The target is gamma-L-glutamyl-butirosin B gamma-glutamyl cyclotransferase.

Target sequence: MRLPFFVYGTLRPGECNHDLFLRGRTVAEEAARLAGAVLYEGPGYPYAVEEDEGVVYGELVTAAPDAYDRLLAGLDRLEGYAPGDPANLYERVARPVTCGDGRVVRAWVYVAAPAVAADLRANGKPIEGGAWTAS

Starting minibinder sequence: GKTIEELMFEFIDLMAEFRKKMYAKAPAPELINIYQRAMRVADELFKKAGDDEETRKVVRNLRAAMIFLFNEWLNQ

Backbone model:
């Protein structure tokens, strides 16, 4: 299943990992939002934690067809995601996101893994406004 | 020797390993070892990049991200 990527952290345009992974490998980047998630602070990168309420702002990024497989594998490595690995800090999930023009599109999203999400809900610092920038 | 691409993925793998070990509160020697290995990979990347400024910019960004993670760990 080939899906675009919803990016809300270090992969956003202008952030440190965008040029490494996405520059020259995408055919579209457009403003989007993910409902039912809240951002939490991490050490230099955010976590999206799924919640009943909340919104996360980011971009929907569509890979060039000839770059998709390498991009997917590279992003999984960047996030440290492997299917079924209990050490994952993020899980890659398919979720609906809403674009600026109102279209609803299924996208890959890296959300906090369940144990990380539980810790963040209990002890983490939510990011107000649902938008992350490195500072 | 290894290609620039192989070294970049080695660096990325070390960063992911560092994040997982930091979250798991692994012993300091393990985290220091990962950091030192990542810095050696960055040094080799700069050497192979030579005067290629586009590649050097990417390596600087990777190195800065790893230094930031290391400092976050030190300040816990």
């Amino acid at each position: 299943m080939r899906l675009p990527f919803f990016v809300y952290g270090t992969l956003r345009p202008g952030e440190c990992n965008h040029d490494l992974f996405l520059r020259g490998r995408t055919v579209a980047e457009e403003a989007a939002r993910l409902a039912g998630a809240v951002l939490y602070e991490g050490p230099g990168y955010p976590y999206a934690v799924e919640e009943d309420e909340g919104v996360v702002y980011g971009e929907l990024v569509t890979a060039a067809p000839d770059a998709y497989d390498r991009l997917l594998a590279g992003l999984d490595r960047l996030e440290g995601y492997a299917p079924g690995d209990p050490a994952n800090l993020y899980e890659r999930v398919a979720r609906p996101v809403t674009c600026g023009d109102g279209r609803v599109v299924r996208a890959w999203v890296y959300v906090a893994a369940p144990a990380v999400a539980a810790d963040l809900r209990a002890n983490g610092k939510p990011i107000e406004g649902g938008a992350w920038t490195a500072s | 020797g290894k290609t620039i691409e192989e070294l970049m993925f080695e660096f990325i793998d070390l960063m992911a390993e560092f994040r997982k070990k930091m979250y798991a509160k692994a012993p300091a020697p393990e985290l220091i070892n990962i950091y030192q290995r990542a810095m050696r990979v960055a040094d080799e990347l700069f050497k192979k990049a030579g005067d290629d400024e586009e590649t050097r910019k990417v390596v600087r960004n990777l190195r800065a991200a790893m230094i930031f993670l290391f400092n976050e760990w030190l300040n816990q």

All structures here are computed, and every outcome comes from comparing predicted interfaces rather than from measurement.

Q: Is the I12W variant predicted to strengthen or weaken binding to the target?

A: It is predicted to weaken it, so the starting design remains the incumbent. Ile12, on the binder's first helix, nestles among the target's Leu20, Phe21, Arg77 and Leu78. With tryptophan there, the binder cannot be placed reliably. The large ring is probably too bulky for this mostly hydrophobic patch.

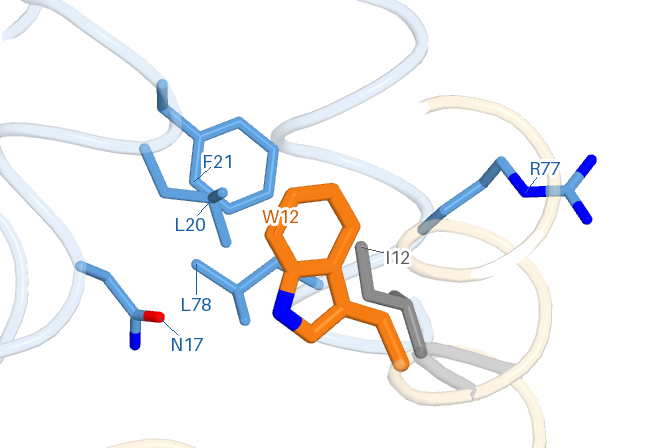
I12W is shown with the old side chain in gray, the new one in orange, and the target's Asn17, Leu20, Phe21, Arg77 and Leu78 in blue. Dashes in these pictures mark polar contacts in a single prediction; the text goes by what most predictions agree on, which may be fewer bonds.

Q: Is E72Y expected to favour or disfavour binding?

A: It favours predicted binding, and this variant becomes the incumbent. On the binder's third helix, Glu72 and its replacement Tyr72 both lie against the target's Pro43, but an aromatic face plausibly suits the proline ring better than a carboxylate does. Elsewhere, binder Phe9 gains contact with target Phe21, while binder Ile12 loses touch with target Arg77.

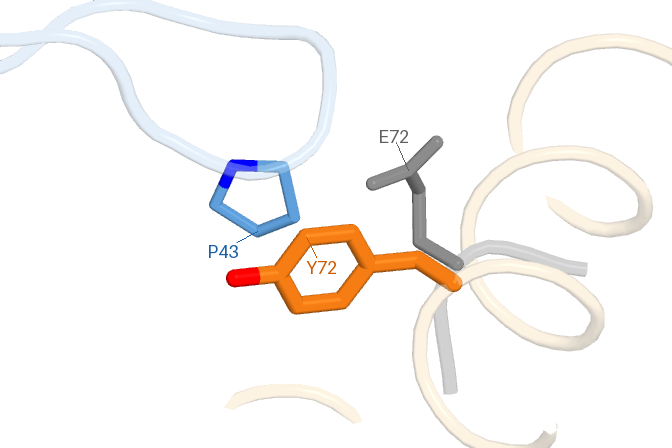
E72Y is shown beside the target's Pro43.

Q: Does predicted binding drop in the F68S variant?

A: Yes, it drops, and the incumbent stays. Phe68 on the binder's third helix covers the target's loop residues Pro43 and Gly44, which serine only grazes. A small polar side chain seems a poor substitute for the broad ring. The binder's Val58 and Leu62 also leave target Leu20, and its Lys20 loses a salt bridge to target Asp85, although its Glu5 gains one to target Arg25.

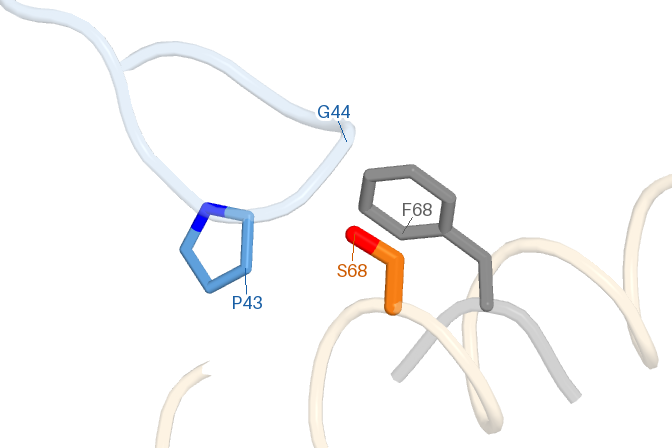
F68S is shown with the target's Pro43 and Gly44.

Q: Is M8G predicted to strengthen or weaken binding?

A: It is predicted to weaken it greatly, and the edit is dropped. Met8 on the binder's first helix rests on target Leu20, whereas glycine makes no lasting contact and may also loosen the helix. Binder Glu54 loses its salt bridge to target Arg23 and ends up near the like charge of target Asp19, which binder Val58 now touches.

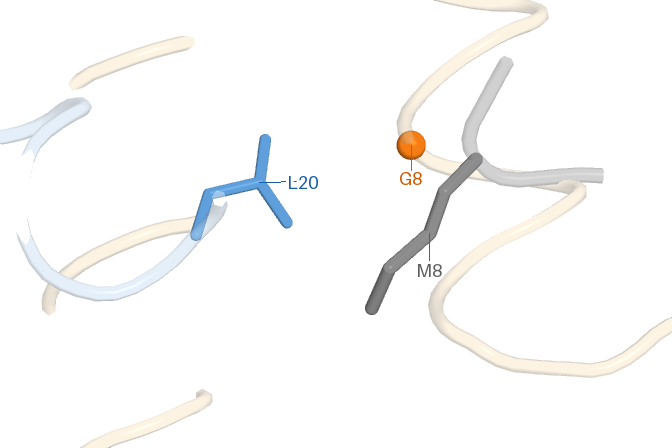
M8G is shown next to the target's Leu20.

Q: Does L62W favour or disfavour binding in the prediction?

A: It disfavours it, so the incumbent keeps Leu62. This third-helix leucine sits against target Leu20, and tryptophan retains that contact while also reaching target Asn17. Binder Arg19 picks up target Leu89, and binder Phe9 loses target Gly74. The added contacts bring no benefit overall, perhaps because the larger ring alters how the binder sits.

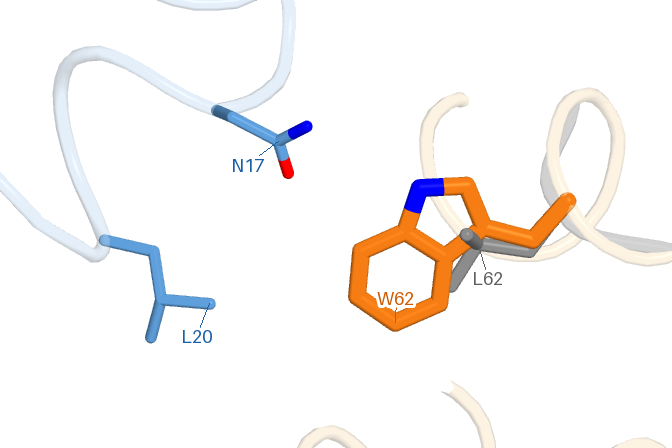
L62W is shown near the target's Asn17 and Leu20, with the old binder laid onto the new pose.

Q: With N61I, does modelled binding drop?

A: Yes, it drops sharply, and the incumbent is unchanged. Asn61 on the binder's third helix touches the target's loop residue Cys16, while the isoleucine variant has no dependable placement. A compact polar side chain probably fits beside this loop better than a branched hydrophobic one.

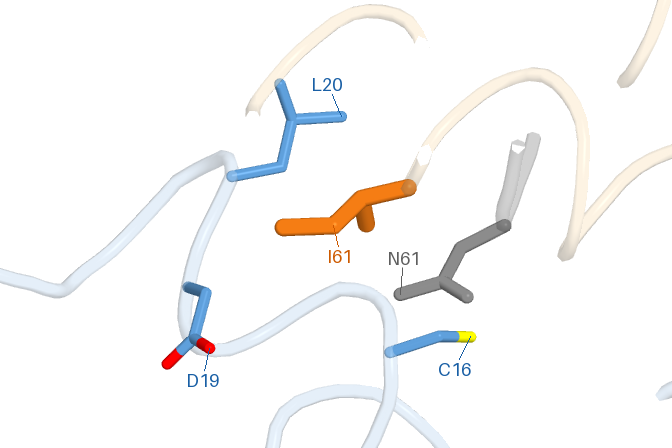
N61I is shown with the target's Cys16, Asp19 and Leu20.

Q: Is the D13Q variant expected to bind more strongly or more weakly?

A: It is expected to bind much more weakly and is set aside. Asp13 on the binder's first helix forms a salt bridge with target Arg77. Glutamine is polar but uncharged, and with it the binder's position becomes uncertain. This suggests that the negative charge matters here and that polarity alone is not enough.

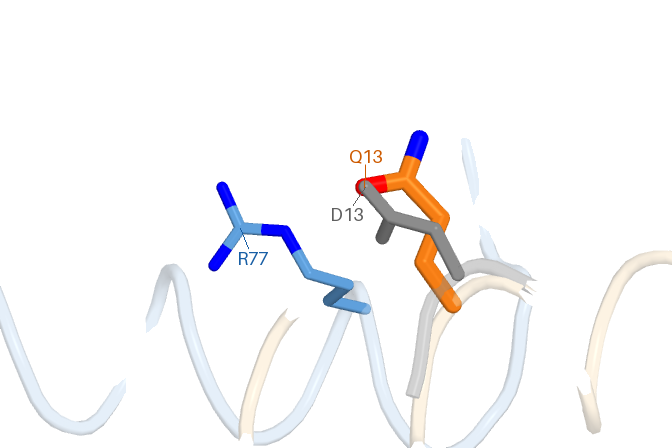
D13Q is shown beside the target's Arg77.

Q: Is R19V predicted to favour or disfavour binding?

A: It strongly disfavours predicted binding, so the incumbent stands. From the binder's first helix, Arg19 lies against target Tyr45 and hydrogen-bonds to the backbone of target Leu78. The valine variant yields no trustworthy arrangement of the complex. Valine probably lacks the reach and charge this site prefers, and its branching is less suited to a helix.

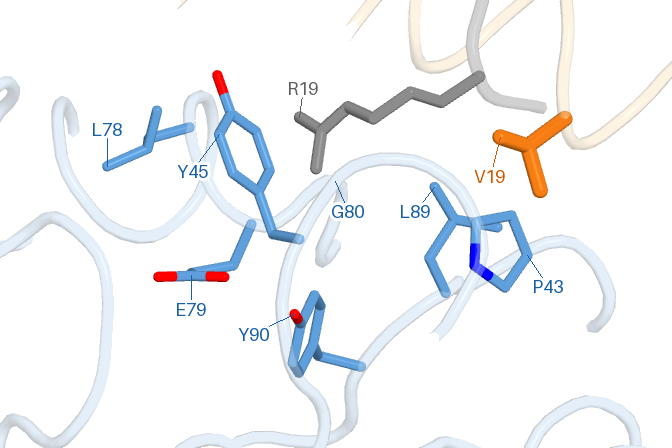
R19V is shown among the target's Pro43, Tyr45, Leu78, Glu79, Gly80, Leu89 and Tyr90.

Q: Does computed binding fall with F68L?

A: Yes, it falls, and the binder keeps Phe68. Leucine only brushes the target's Pro43 and Gly44, where phenylalanine lies snugly. As in the serine round, binder Val58 loses target Leu20 and binder Glu5 gains a salt bridge to target Arg25. Hydrophobicity alone appears insufficient, and the flat ring may be what this stretch of loop needs.

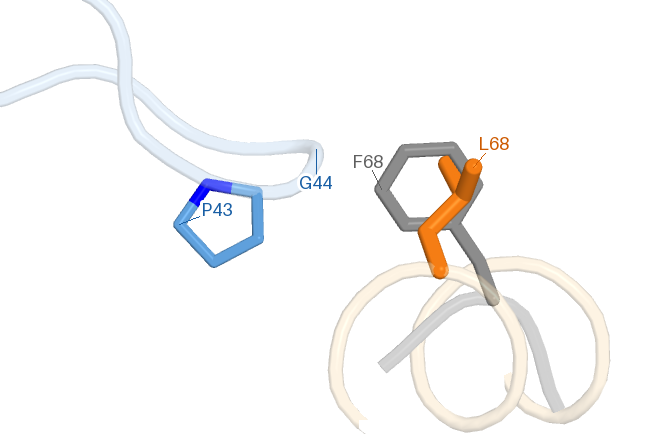
F68L is shown against the target's Pro43 and Gly44.

Q: Is K47E predicted to strengthen or weaken binding?

A: Neither; predicted binding stays about the same, and the edit is not carried forward. Position 47 is on the binder's second helix, where neither lysine nor glutamate keeps contact with the target, which likely explains why the charge reversal is tolerated. The salt bridge from binder Glu54 to target Arg23 disappears at no evident cost.

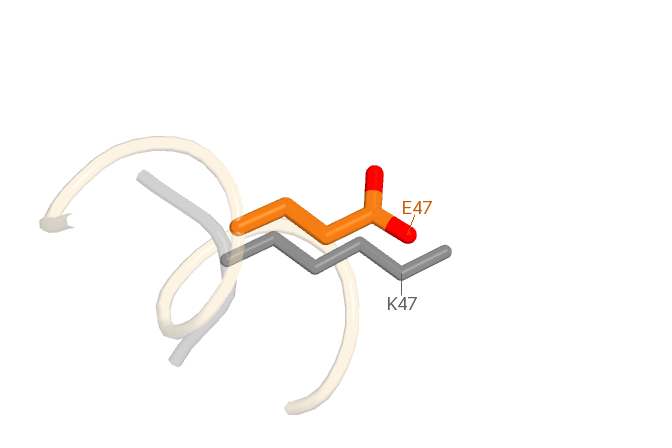
K47E is shown with no target residue close enough to be drawn.

Q: Does V58D favour or disfavour modelled binding?

A: It favours it greatly, and the new incumbent carries E72Y/V58D. Val58 on the binder's third helix touches target Leu20. Aspartate preserves that contact and adds a salt bridge to the target's loop residue Arg23, while binder Ile12 regains target Arg77. The likely lesson is that a position at the edge of a hydrophobic patch can profit from pairing with a neighbouring charge.

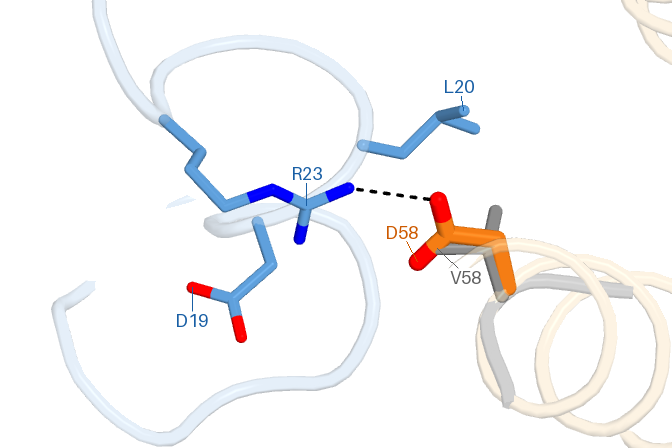
V58D is shown with the target's Asp19, Leu20 and Arg23.

Q: Does predicted binding drop in the K20W variant?

A: Yes, it drops steeply, and the edit is discarded. Lys20 on the binder's first helix runs along the target's loop residues Gly80, Ala87 and Leu89, donating a hydrogen bond to the backbone of that glycine. With tryptophan, no reliable binding position emerges. A rigid ring presumably cannot follow the path of the slender, flexible lysine.

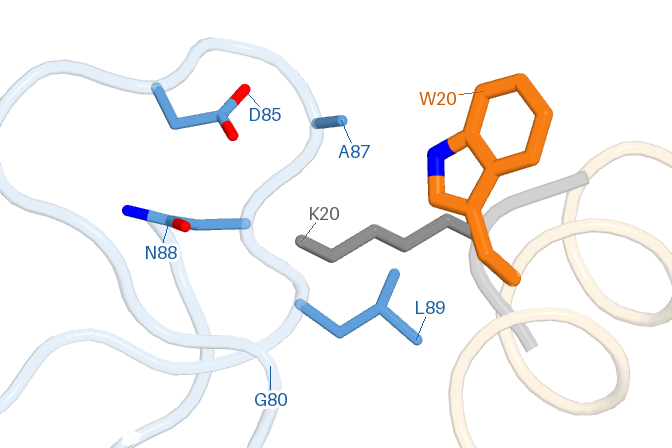
K20W is shown among the target's Gly80, Asp85, Ala87, Asn88 and Leu89.

Q: Is L69F expected to strengthen or weaken binding?

A: It is expected to weaken it, so the incumbent holds. In the incumbent, Leu69 on the third helix leans on target Pro43, whereas phenylalanine meets target Tyr45 instead. The ring trades one partner for another, and the contacts alone do not explain why the trade is unfavourable.

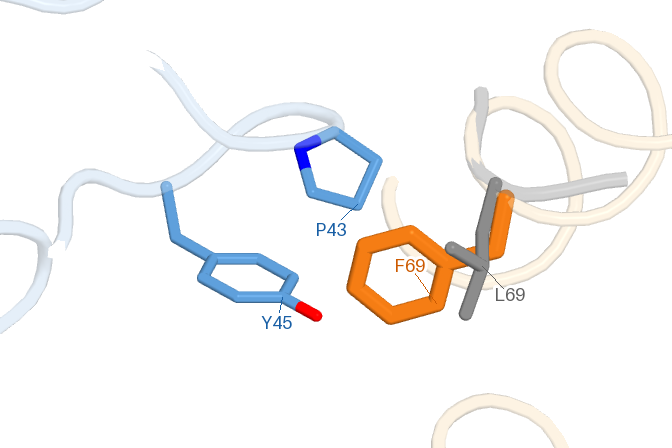
L69F is shown with the target's Pro43 and Tyr45.

Q: Is K20Y predicted to favour or disfavour binding?

A: It heavily disfavours predicted binding, and the binder retains Lys20. The lysine's hold on the target's Gly80, Ala87 and Leu89 again gives way to an uncertain placement. Tyrosine can donate a hydrogen bond, so that ability alone seems insufficient. Both aromatic edits point to a need for flexibility, positive charge or both.

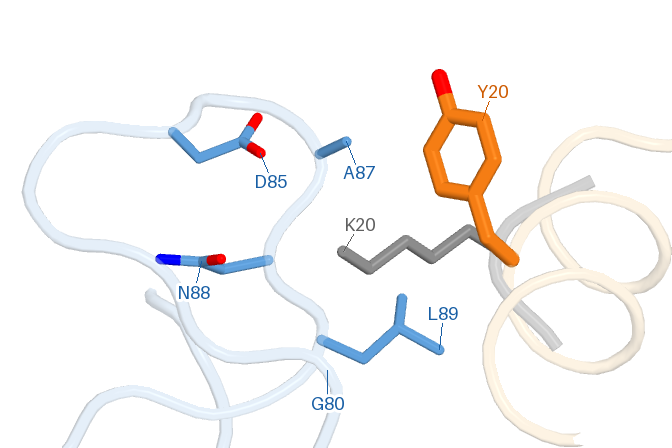
K20Y is shown near the target's Gly80, Asp85, Ala87, Asn88 and Leu89.

Q: With F9E/E44K/A65Q, does computed binding drop?

A: No, it climbs substantially, and all three edits join the incumbent. On the binder's first helix, Phe9 touches the target's Phe21, Gly74 and Arg77, whereas Glu9 lies along that arginine and forms a salt bridge with it. On the third helix, Ala65 has no regular partner, but Gln65 meets target Cys16 and hydrogen-bonds to target Asn17. Binder position 44, on the second helix, has no lasting target contact before or after.

Nearby, binder Asp13 settles against target Arg77, and binder Asn61 gains a hydrogen bond to the backbone of target Cys16. The binder's Met8 and Ile12 lose the target's Leu20 and Leu78, respectively. The new polar pairings plausibly outweigh those losses, but the edits arrive together, so none can take the credit alone.

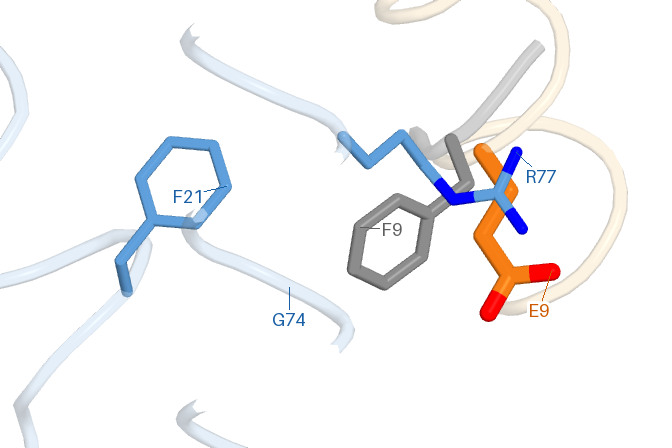
F9E is shown with the target's Phe21, Gly74 and Arg77.

Q: Is the Q65V variant predicted to strengthen or weaken binding?

A: It is predicted to weaken it severely, so the incumbent keeps Gln65. Valine only skims target Cys16 and cannot make glutamine's hydrogen bond to target Asn17. Binder Asn61 also loses its bond to the backbone of target Cys16. This suggests that glutamine supports a small polar network, although it does not reveal how much of the previous round's gain is due to A65Q.

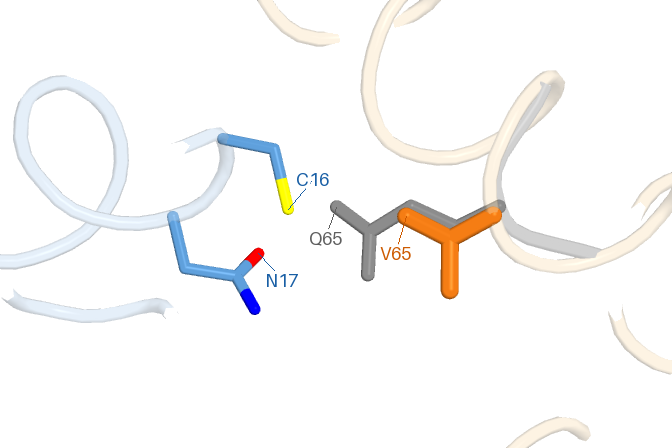
Q65V is shown beside the target's Cys16 and Asn17.

Q: Is R19T expected to favour or disfavour binding?

A: It is expected to disfavour it strongly and is not kept. Threonine touches target Leu89 but gives up arginine's contact with target Tyr45 and its hydrogen bond to the backbone of target Leu78. Binder Tyr23 also loses its hydrogen bond to target Asp119. As with valine, a short, branched, uncharged side chain seems unable to fill this role.

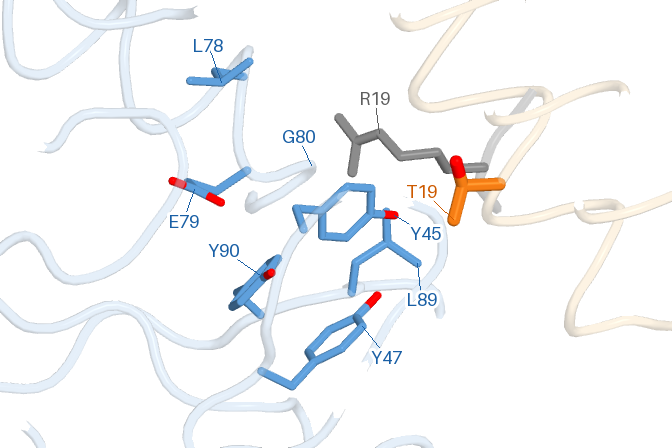
R19T is shown among the target's Tyr45, Tyr47, Leu78, Glu79, Gly80, Leu89 and Tyr90.

Q: Does predicted binding drop with R19K?

A: No, it holds about steady, and the incumbent retains Arg19. Lysine still lies against target Tyr45, though it lacks the hydrogen bond to the backbone of target Leu78. Set beside valine and threonine, this implies that a long, positively charged side chain reaching the tyrosine matters more than that particular bond.

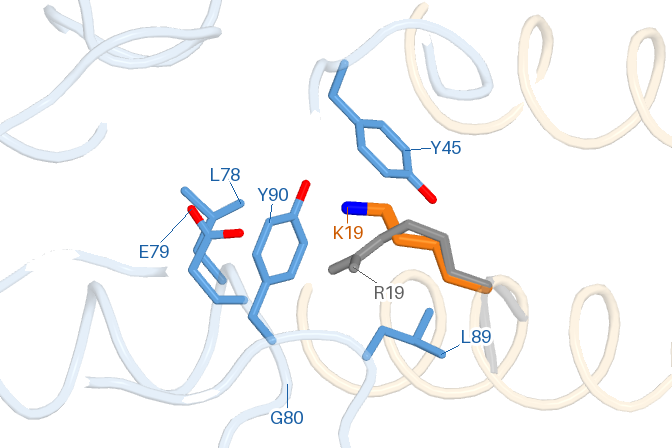
R19K is shown with the target's Tyr45, Leu78, Glu79, Gly80, Leu89 and Tyr90.

The best design overall carries F9E/E44K/V58D/A65Q/E72Y. Its interface is modelled with confidence, and it is predicted to bind far better than the starting design.

Its sequence is: GKTIEELMEEFIDLMAEFRKKMYAKAPAPELINIYQRAMRVADKLFKKAGDDEETRKDVRNLRAQMIFLFNYWLNQ

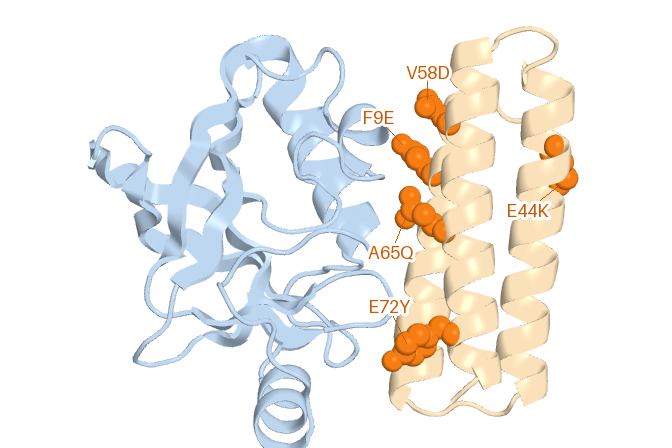
The whole final complex is shown with the target in pale blue, the binder in pale orange, and the side chains that differ from the start as orange spheres.

The predictions favour a binder that meets this target with its first and third helices. Early in the first helix, acidic side chains face the target's arginines: binder Glu5 pairs with target Arg70, and binder Glu9 and Asp13 with target Arg77. A moderately sized hydrophobic residue, binder Ile12, fits beside target Phe21. Binder positions 19 and 20 do best with long, positively charged side chains, arginine or lysine against target Tyr45 and lysine along target Gly80. The binder's Met22 meets target Pro43 and its Tyr23 bonds to target Asp119, though these, like its Glu5, are never varied.

On the binder's third helix, the predictions favour Asp58, which joins Glu54 in pairing with target Arg23, and the amides of binder Asn61 and Gln65, which hydrogen-bond to the target's Cys16 and Asn17. Aromatic rings at binder positions 68 and 72 suit the loop around target Pro43, while leucine is preferred to the larger rings tried at 62 and 69.

The binder edits to avoid, by these predictions, are bulky aromatics at 12, 20, 62 and 69, short branched residues at 19, 61 and 65, glycine at 8, and removal of either the charge at 13 or the ring at 68.